A phenylalanine, the very last residue of the target chain, sits in a loop at the site studied here. The target is 2-amino-4-hydroxy-6-hydroxymethyldihydropteridine pyrophosphokinase from Bacteroidales, and its partner is an 82-residue minibinder.

Target sequence: MSGRNKFTDMPQPNILIIGMGSNHNAAANLEMARQELKKRYPQTVFSNVRDTEPVGFKRNTALFTNQLALLKTEDDIPAVRSFLKSLEQLAQRTAADKANEIVRLDLDILQANETIIKKEELQRSYYQDALSELPRF

Starting binder: NTPWEDARIAIILVKLAAKNGVKNLDLYKRLLKILEESLKSDELTPEQRKATKEAIKIAKKMIKEVEAERKASGGEESNENQ

Folding the sequences together gives this model.
Amino acid sequence: MSGRNKFTDMPQPNILIIGMGSNHNAAANLEMARQELKKRYPQTVFSNVRDTEPVGFKRNTALFTNQLALLKTEDDIPAVRSFLKSLEQLAQRTAADKANEIVRLDLDILQANETIIKKEELQRSYYQDALSELPRF
Amino acid sequence: NTPWEDARIAIILVKLAAKNGVKNLDLYKRLLKILEESLKSDELTPEQRKATKEAIKIAKKMIKEVEAERKASGGEESNENQ
Repeated sequence: MSGRNKFTDMPQPNILIIGMGSNHNAAANLEMARQELKKRYPQTVFSNVRDTEPVGFKRNTALFTNQLALLKTEDDIPAVRSFLKSLEQLAQRTAADKANEIVRLDLDILQANETIIKKEELQRSYYQDALSELPRF
Repeated sequence: NTPWEDARIAIILVKLAAKNGVKNLDLYKRLLKILEESLKSDELTPEQRKATKEAIKIAKKMIKEVEAERKASGGEESNENQ
């Protein structure tokens, strides 16, 4: 009787919500990110992009371009995080960027399954609006 | 997507939105519709059905809260189409 649960409890894919952001070469950097995410995770769904005012920036007034992605994957969370880091590196992030408030590409896991990881970021209005664009039912 | 796959994504999104105080009425109405449609399926297990029903309650609560806030502020704007 108990052995039957192993066959019916096959692992469910991870559902991840990714925050995507850039205030420098945003169109190119976000397009690269979208293409690489679709290549690695073909079921990825993207919200529309939104240009937004920077939050908490004092040295750089450039608009951010933000977008959400919803990923479905059997990869574990560390593997996804490592992949996102590799995409940020492809955007050629430098040590001086932080001091100059330049964000070439920022890819953050905001939520994994039912676990909220970046609550404050998810509360921003542009993400609230973008959430409705993720269900494609 | 299967009925459970649809429901699971909707459950995740409705709980996320509610926990963060999201005030997007369209979002909650769309998620509610998905959850109710999934609930019509015979394919859900009792646990999946329970989780789906719980999310429906959350979505309905949030719809009421957002509608109440719009009525309170929309009483100043509600007559633009009249």

Every structure and every change in binding below is computed, not measured. Each mutant is built on the best design so far, and substitutions always refer to the binder.

In the binder's second helix, Arg30 hydrogen-bonds to the backbone of target Ser132. Is the R30S mutant predicted to bind more strongly than the starting design?

Result: No, more weakly. The model cannot place this mutant reliably. Serine is probably too short to reach the target backbone.

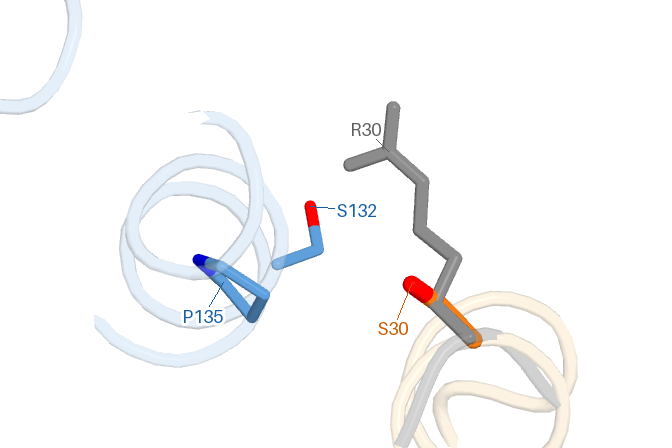
R30S, with the old side chain in gray, the new one in orange, and target Ser132 and Pro135 in blue. These views use one predicted model apiece and draw its polar contacts as dashes; the text follows the consensus of the predictions, so the two can differ.

Binder loop residue Val22 rests against target Gln128, while binder Asn81, also in a loop, has no lasting contact. Are V22M and N81K together likely to hurt the interaction?

Result: No, they are predicted to help greatly, and both are carried forward. Met22 reaches target Leu131 as well as Gln128, while Lys81 finds no steady partner. The longer reach at position 22 is a plausible cause, but neither substitution is tested alone.

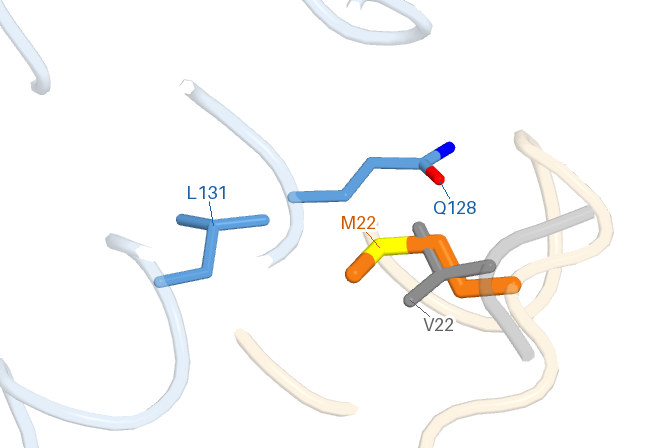
V22M beside target Gln128 and Leu131.

Ile9, in the binder's first helix, lies against the target's terminal Phe137. After I9S, is the binder expected to attach better?

Result: No, far less well, and no dependable pose emerges. A small polar serine presumably cannot replace isoleucine's nonpolar surface against the aromatic ring.

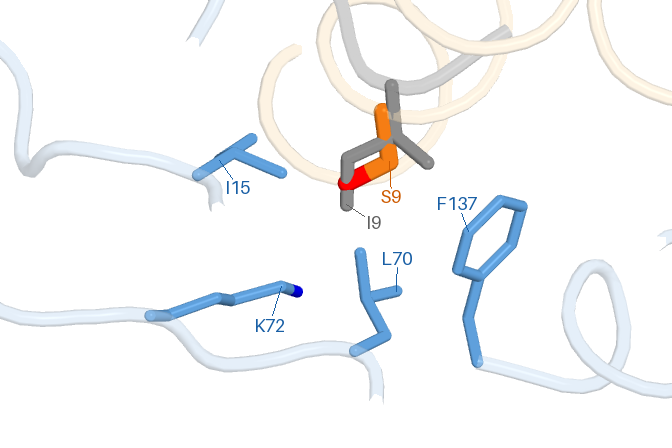
I9S with target Ile15, Leu70, Lys72 and Phe137.

One turn along, binder Leu13 contacts target Pro135. Is L13K a predicted improvement over the best design so far?

Result: No, it is a large step backward. The binder's placement becomes uncertain, possibly because lysine brings a charge onto a nonpolar patch.

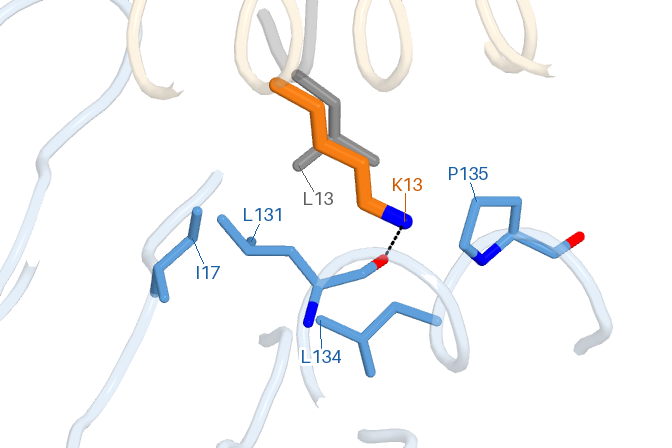
L13K with target Ile17, Leu131, Leu134 and Pro135.

Arg8, in the binder's first helix, leans on target Gln12 and hydrogen-bonds to target Asn113 and the Pro13 backbone. Is the R8D mutant modelled as a stronger binder?

Result: No, far weaker, with no trustworthy pose. Aspartate is short, negative and unable to donate arginine's hydrogen bonds, any of which could matter.

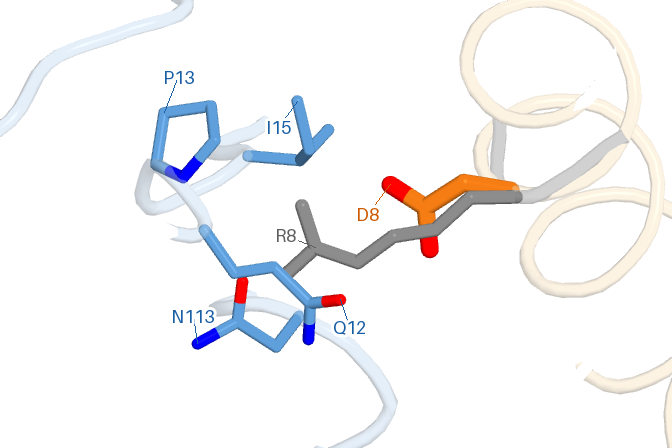
R8D laid onto the earlier design's pose, with target Gln12, Pro13 and Asn113.

L13V puts a smaller nonpolar side chain where binder Leu13 meets target Pro135. Is it likely to hurt the interaction?

Result: Yes, predicted binding falls. Val13 keeps no steady contact with the target. Taken with the lysine mutant, this suggests that the position needs both nonpolar character and enough length.

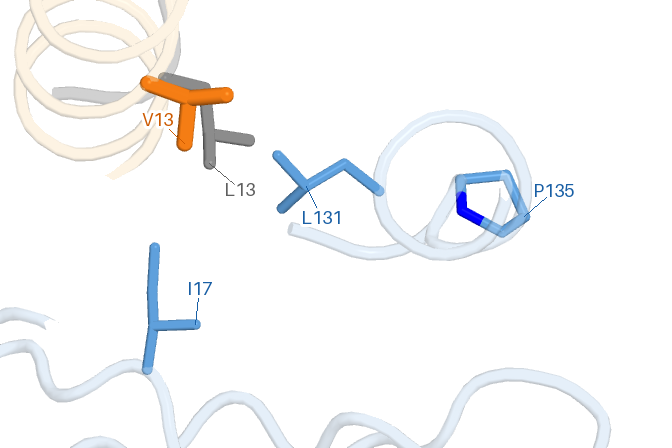
L13V near target Ile17, Leu131 and Pro135.

Leu27, in the binder's second helix, sits against target Leu131 and Ser132. After L27Y, is the binder expected to attach better?

Result: Yes, far better, and the substitution is kept. Tyr27 still touches target Ser132 and hydrogen-bonds to the backbone of Leu131 and Leu134. Binder Ile9 gains target Pro135, while binder Ile34 loses target Phe137. The benefit probably comes from a rigid ring delivering a hydroxyl to backbone groups that leucine's side chain cannot bond with.

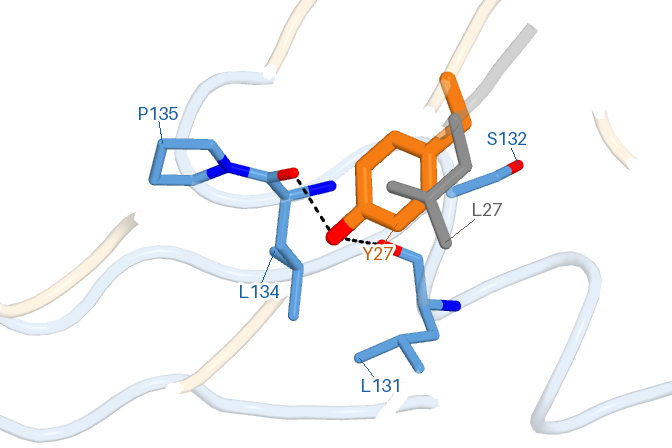
L27Y with target Leu131, Ser132, Leu134 and Pro135.

Y27M swaps that tyrosine, with its bonds to target Leu131 and Leu134, for a flexible nonpolar chain. Is it a predicted improvement?

Result: No, it is a step backward. Met27 touches target Leu131, Ser132 and Pro135, but the backbone bonds are gone. New contacts elsewhere, including a hydrogen bond from binder Asn24 to target Ser132, apparently do not make up for them.

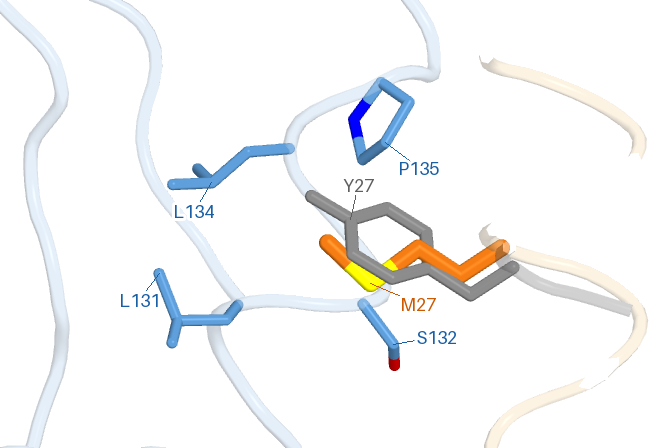
Y27M beside target Leu131, Ser132, Leu134 and Pro135.

Binder Arg8 bonds to target Pro13 and Asn113, and binder Tyr27 to target Leu131 and Leu134. Is a mutant with R8S and Y27Q predicted to bind more strongly?

Result: No, far more weakly, and the model settles on no reliable arrangement. Both new side chains are polar but may be too short for the old bonds. Their shares of the loss cannot be separated.

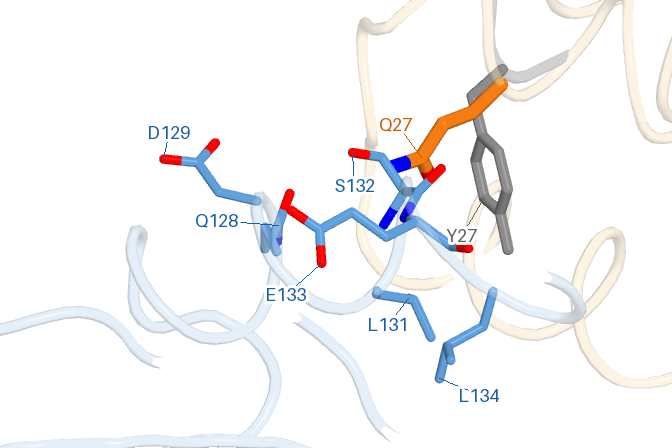
Y27Q laid onto the earlier design's pose, with target residues including Leu131, Ser132 and Leu134.

In the best design so far, binder Arg30 hydrogen-bonds to the backbone of target Ser132 and Leu134. Is R30I likely to hurt the interaction?

Result: Yes, the predicted loss is large. Ile30 only grazes target Pro135, and binder Tyr27 loses its bond to target Leu134. Isoleucine's side chain cannot donate hydrogen bonds, and arginine may also help hold the neighbouring tyrosine in position.

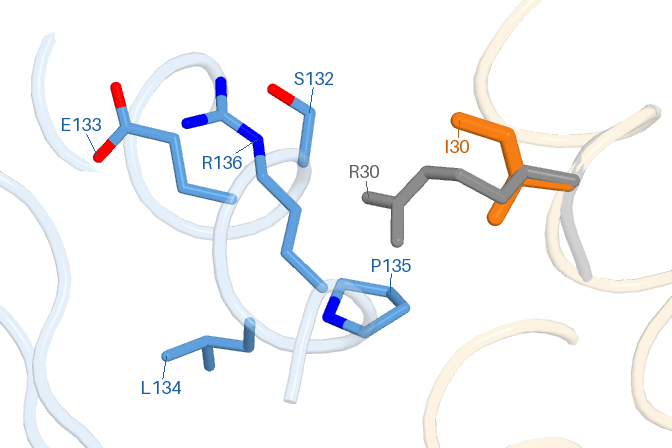
R30I with the target stretch from Ser132 to Arg136.

Trp4, in the binder's first helix, hydrogen-bonds to target Gln12, and binder loop residue Asn24 brushes target Ser132. After W4Q and N24Q, is the binder expected to attach better?

Result: No, less well. Gln4 has no steady partner, and Gln24 merely skims target Gln128, Asp129 and Ser132, although binder Asp6 and Ile34 pick up target Phe137. Losing the tryptophan's bond may matter, but either substitution could be responsible.

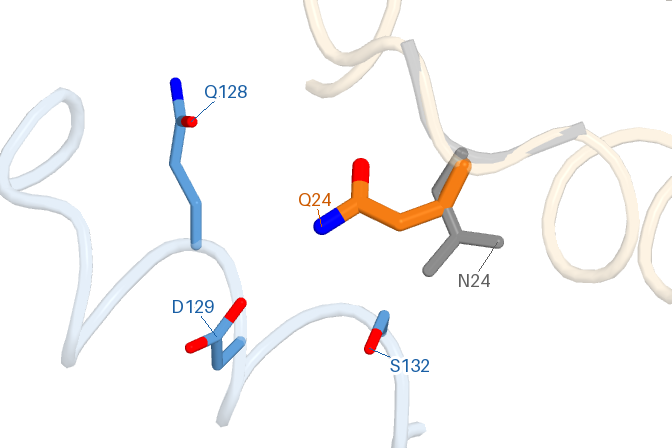
N24Q near target Gln128, Asp129 and Ser132.

R30Q places a neutral hydrogen-bond donor where binder Arg30 meets the backbone of target Ser132 and Leu134. Is it a predicted improvement?

Result: No, it is a large step backward. Gln30 makes only faint contact with target Arg136, and binder Tyr27 again loses its bond to target Leu134. With serine, isoleucine and glutamine all falling short, arginine's length and charged tip appear important.

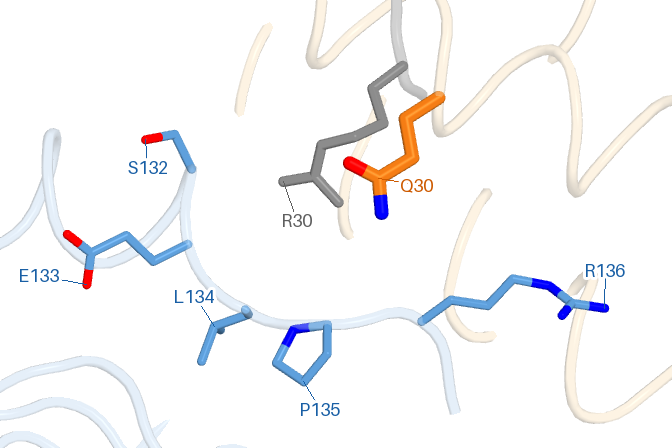
R30Q with target Ser132 through Arg136.

R8V puts a short, branched side chain where binder Arg8 engages target Gln12, Pro13 and Asn113. Is this mutant modelled as a stronger binder?

Result: No, far weaker. The binder adopts a different pose, with Val8 against target Arg81. Like the aspartate mutant, this suggests that arginine's long polar reach helps locate the binder on the site.

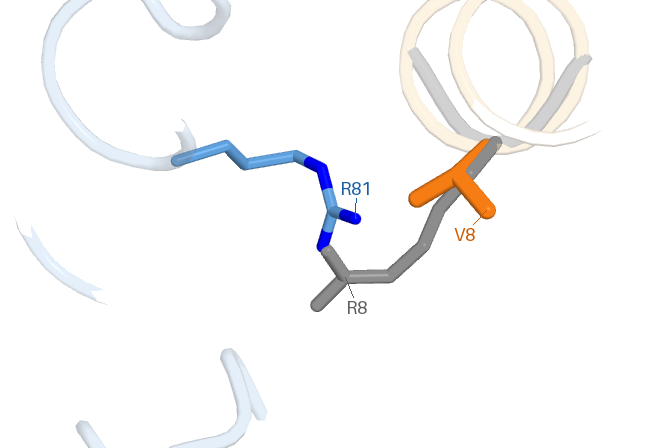
R8V with target Arg81, the old binder laid onto the new pose.

Leu16, in the binder's first helix, nestles among target Gln111, Ile116, Leu122 and Leu131. Is L16A likely to hurt the interaction?

Result: No, it is predicted to help, and it is carried forward. The pose shifts and Ala16 meets target Glu114. Binder Asp6 and Ile9 gain target Phe137, and binder Arg8 trades its hydrogen bond to target Asn113 for one to Gln12. Binder Trp4 loses its bond to target Gln12, and binder Glu5 its salt bridge to target Lys72. Less bulk may let the helix settle more favorably, though the contacts alone do not explain the gain.

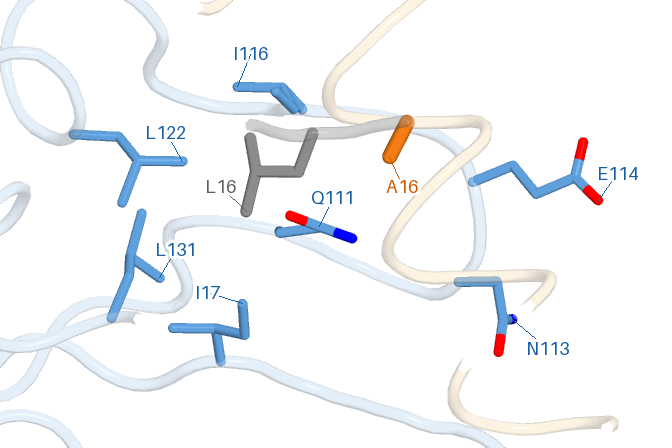
L16A among target Gln111, Glu114, Ile116, Leu122 and Leu131.

Further along that helix, binder Asn20 now touches target Ile116. After N20Q, is the binder expected to attach better?

Result: No, about as before, so asparagine stays. Gln20 keeps target Ile116 and adds a hydrogen bond to target Lys119, while binder Ala16 also reaches Ile116. The new bond may be worth little more than the bonds to water it replaces.

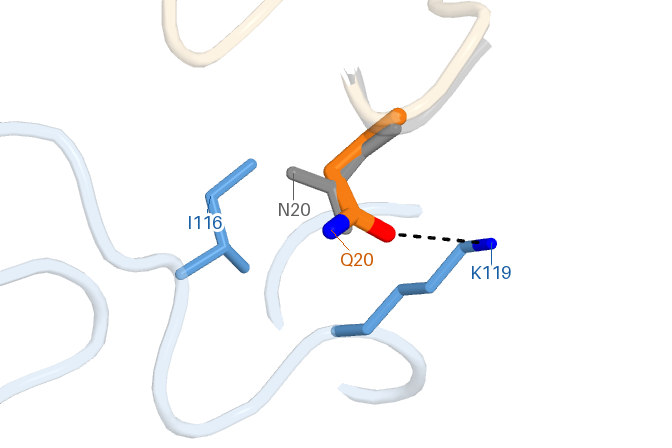
N20Q beside target Ile116 and Lys119.

Asn1, at the binder's loop-like start, lightly touches target Gln43, Lys72 and Phe137, and Ala10 in its first helix just reaches the same phenylalanine. Are N1E and A10M together a predicted improvement?

Result: No, they are a large step backward, leaving the pose uncertain. Methionine might crowd target Phe137, or glutamate might be repelled by the chain's terminal carboxylate. Such faint original contacts do not settle the cause.

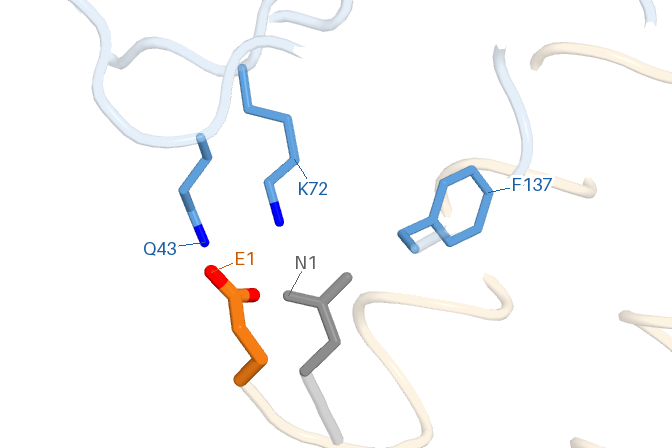
N1E laid onto the earlier design's pose, with target Gln43, Lys72 and Phe137.

Binder loop residue Met22 lies against target Gln128 and Leu131. Is the M22Q mutant predicted to bind more strongly?

Result: No, it is about equivalent, and methionine stays. Gln22 hydrogen-bonds to target Gln128, binder Glu5 regains its salt bridge to target Lys72, and binder Arg30 its bond to the target Ser132 backbone. Polar contacts seem to offset the lost packing.

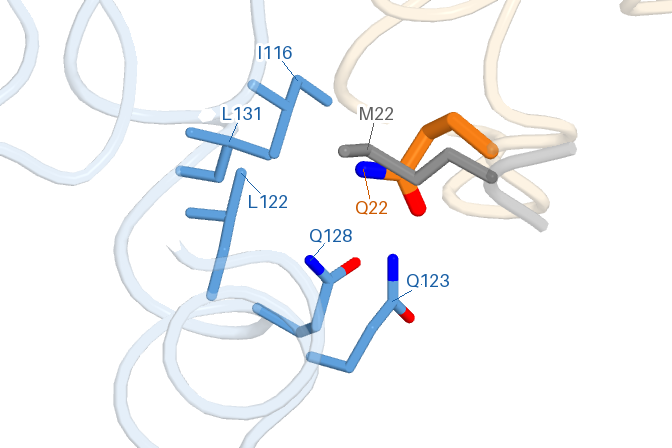
M22Q with target residues including Gln128 and Leu131.

The best design overall carries L16A, V22M, L27Y and N81K. It is predicted to bind far better than the start, and its interface is modelled with confidence.

Final binder: NTPWEDARIAIILVKAAAKNGMKNLDYYKRLLKILEESLKSDELTPEQRKATKEAIKIAKKMIKEVEAERKASGGEESNEKQ

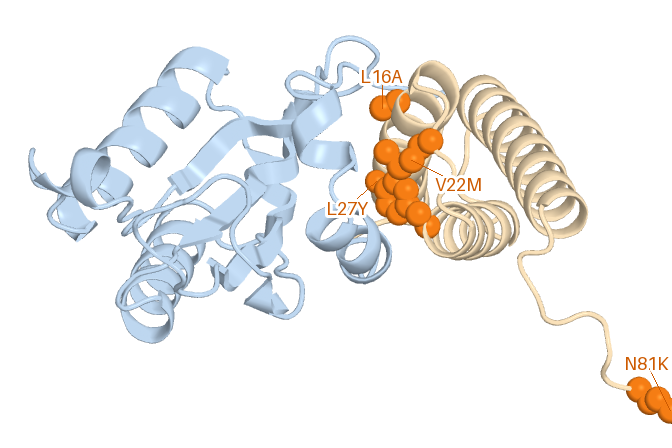
The final complex, with the target in pale blue, the binder in pale orange, and side chains that differ from the start as orange spheres.

Against this target, the predictions favor arginine at binder positions 8 and 30, where it reaches the target backbone, at Pro13 and Pro135 respectively in the final pose. They favor tyrosine over leucine or methionine at 27, although after the pose shifts it rests on target Leu131 and Pro135 without its earlier hydrogen bonds. They also favor substantial nonpolar side chains at 9 and 13, with binder Ile9, Ile12, Leu31 and Ile34 together covering target Ile15, Pro135 and Phe137.

Binder position 16 does better with alanine than leucine, and position 22 accepts either methionine or glutamine. The substitutions to avoid, by these predictions, are those that replace either arginine, shorten Ile9 or Leu13, or put a charge at 13. The pairs W4Q with N24Q and N1E with A10M are also disfavored.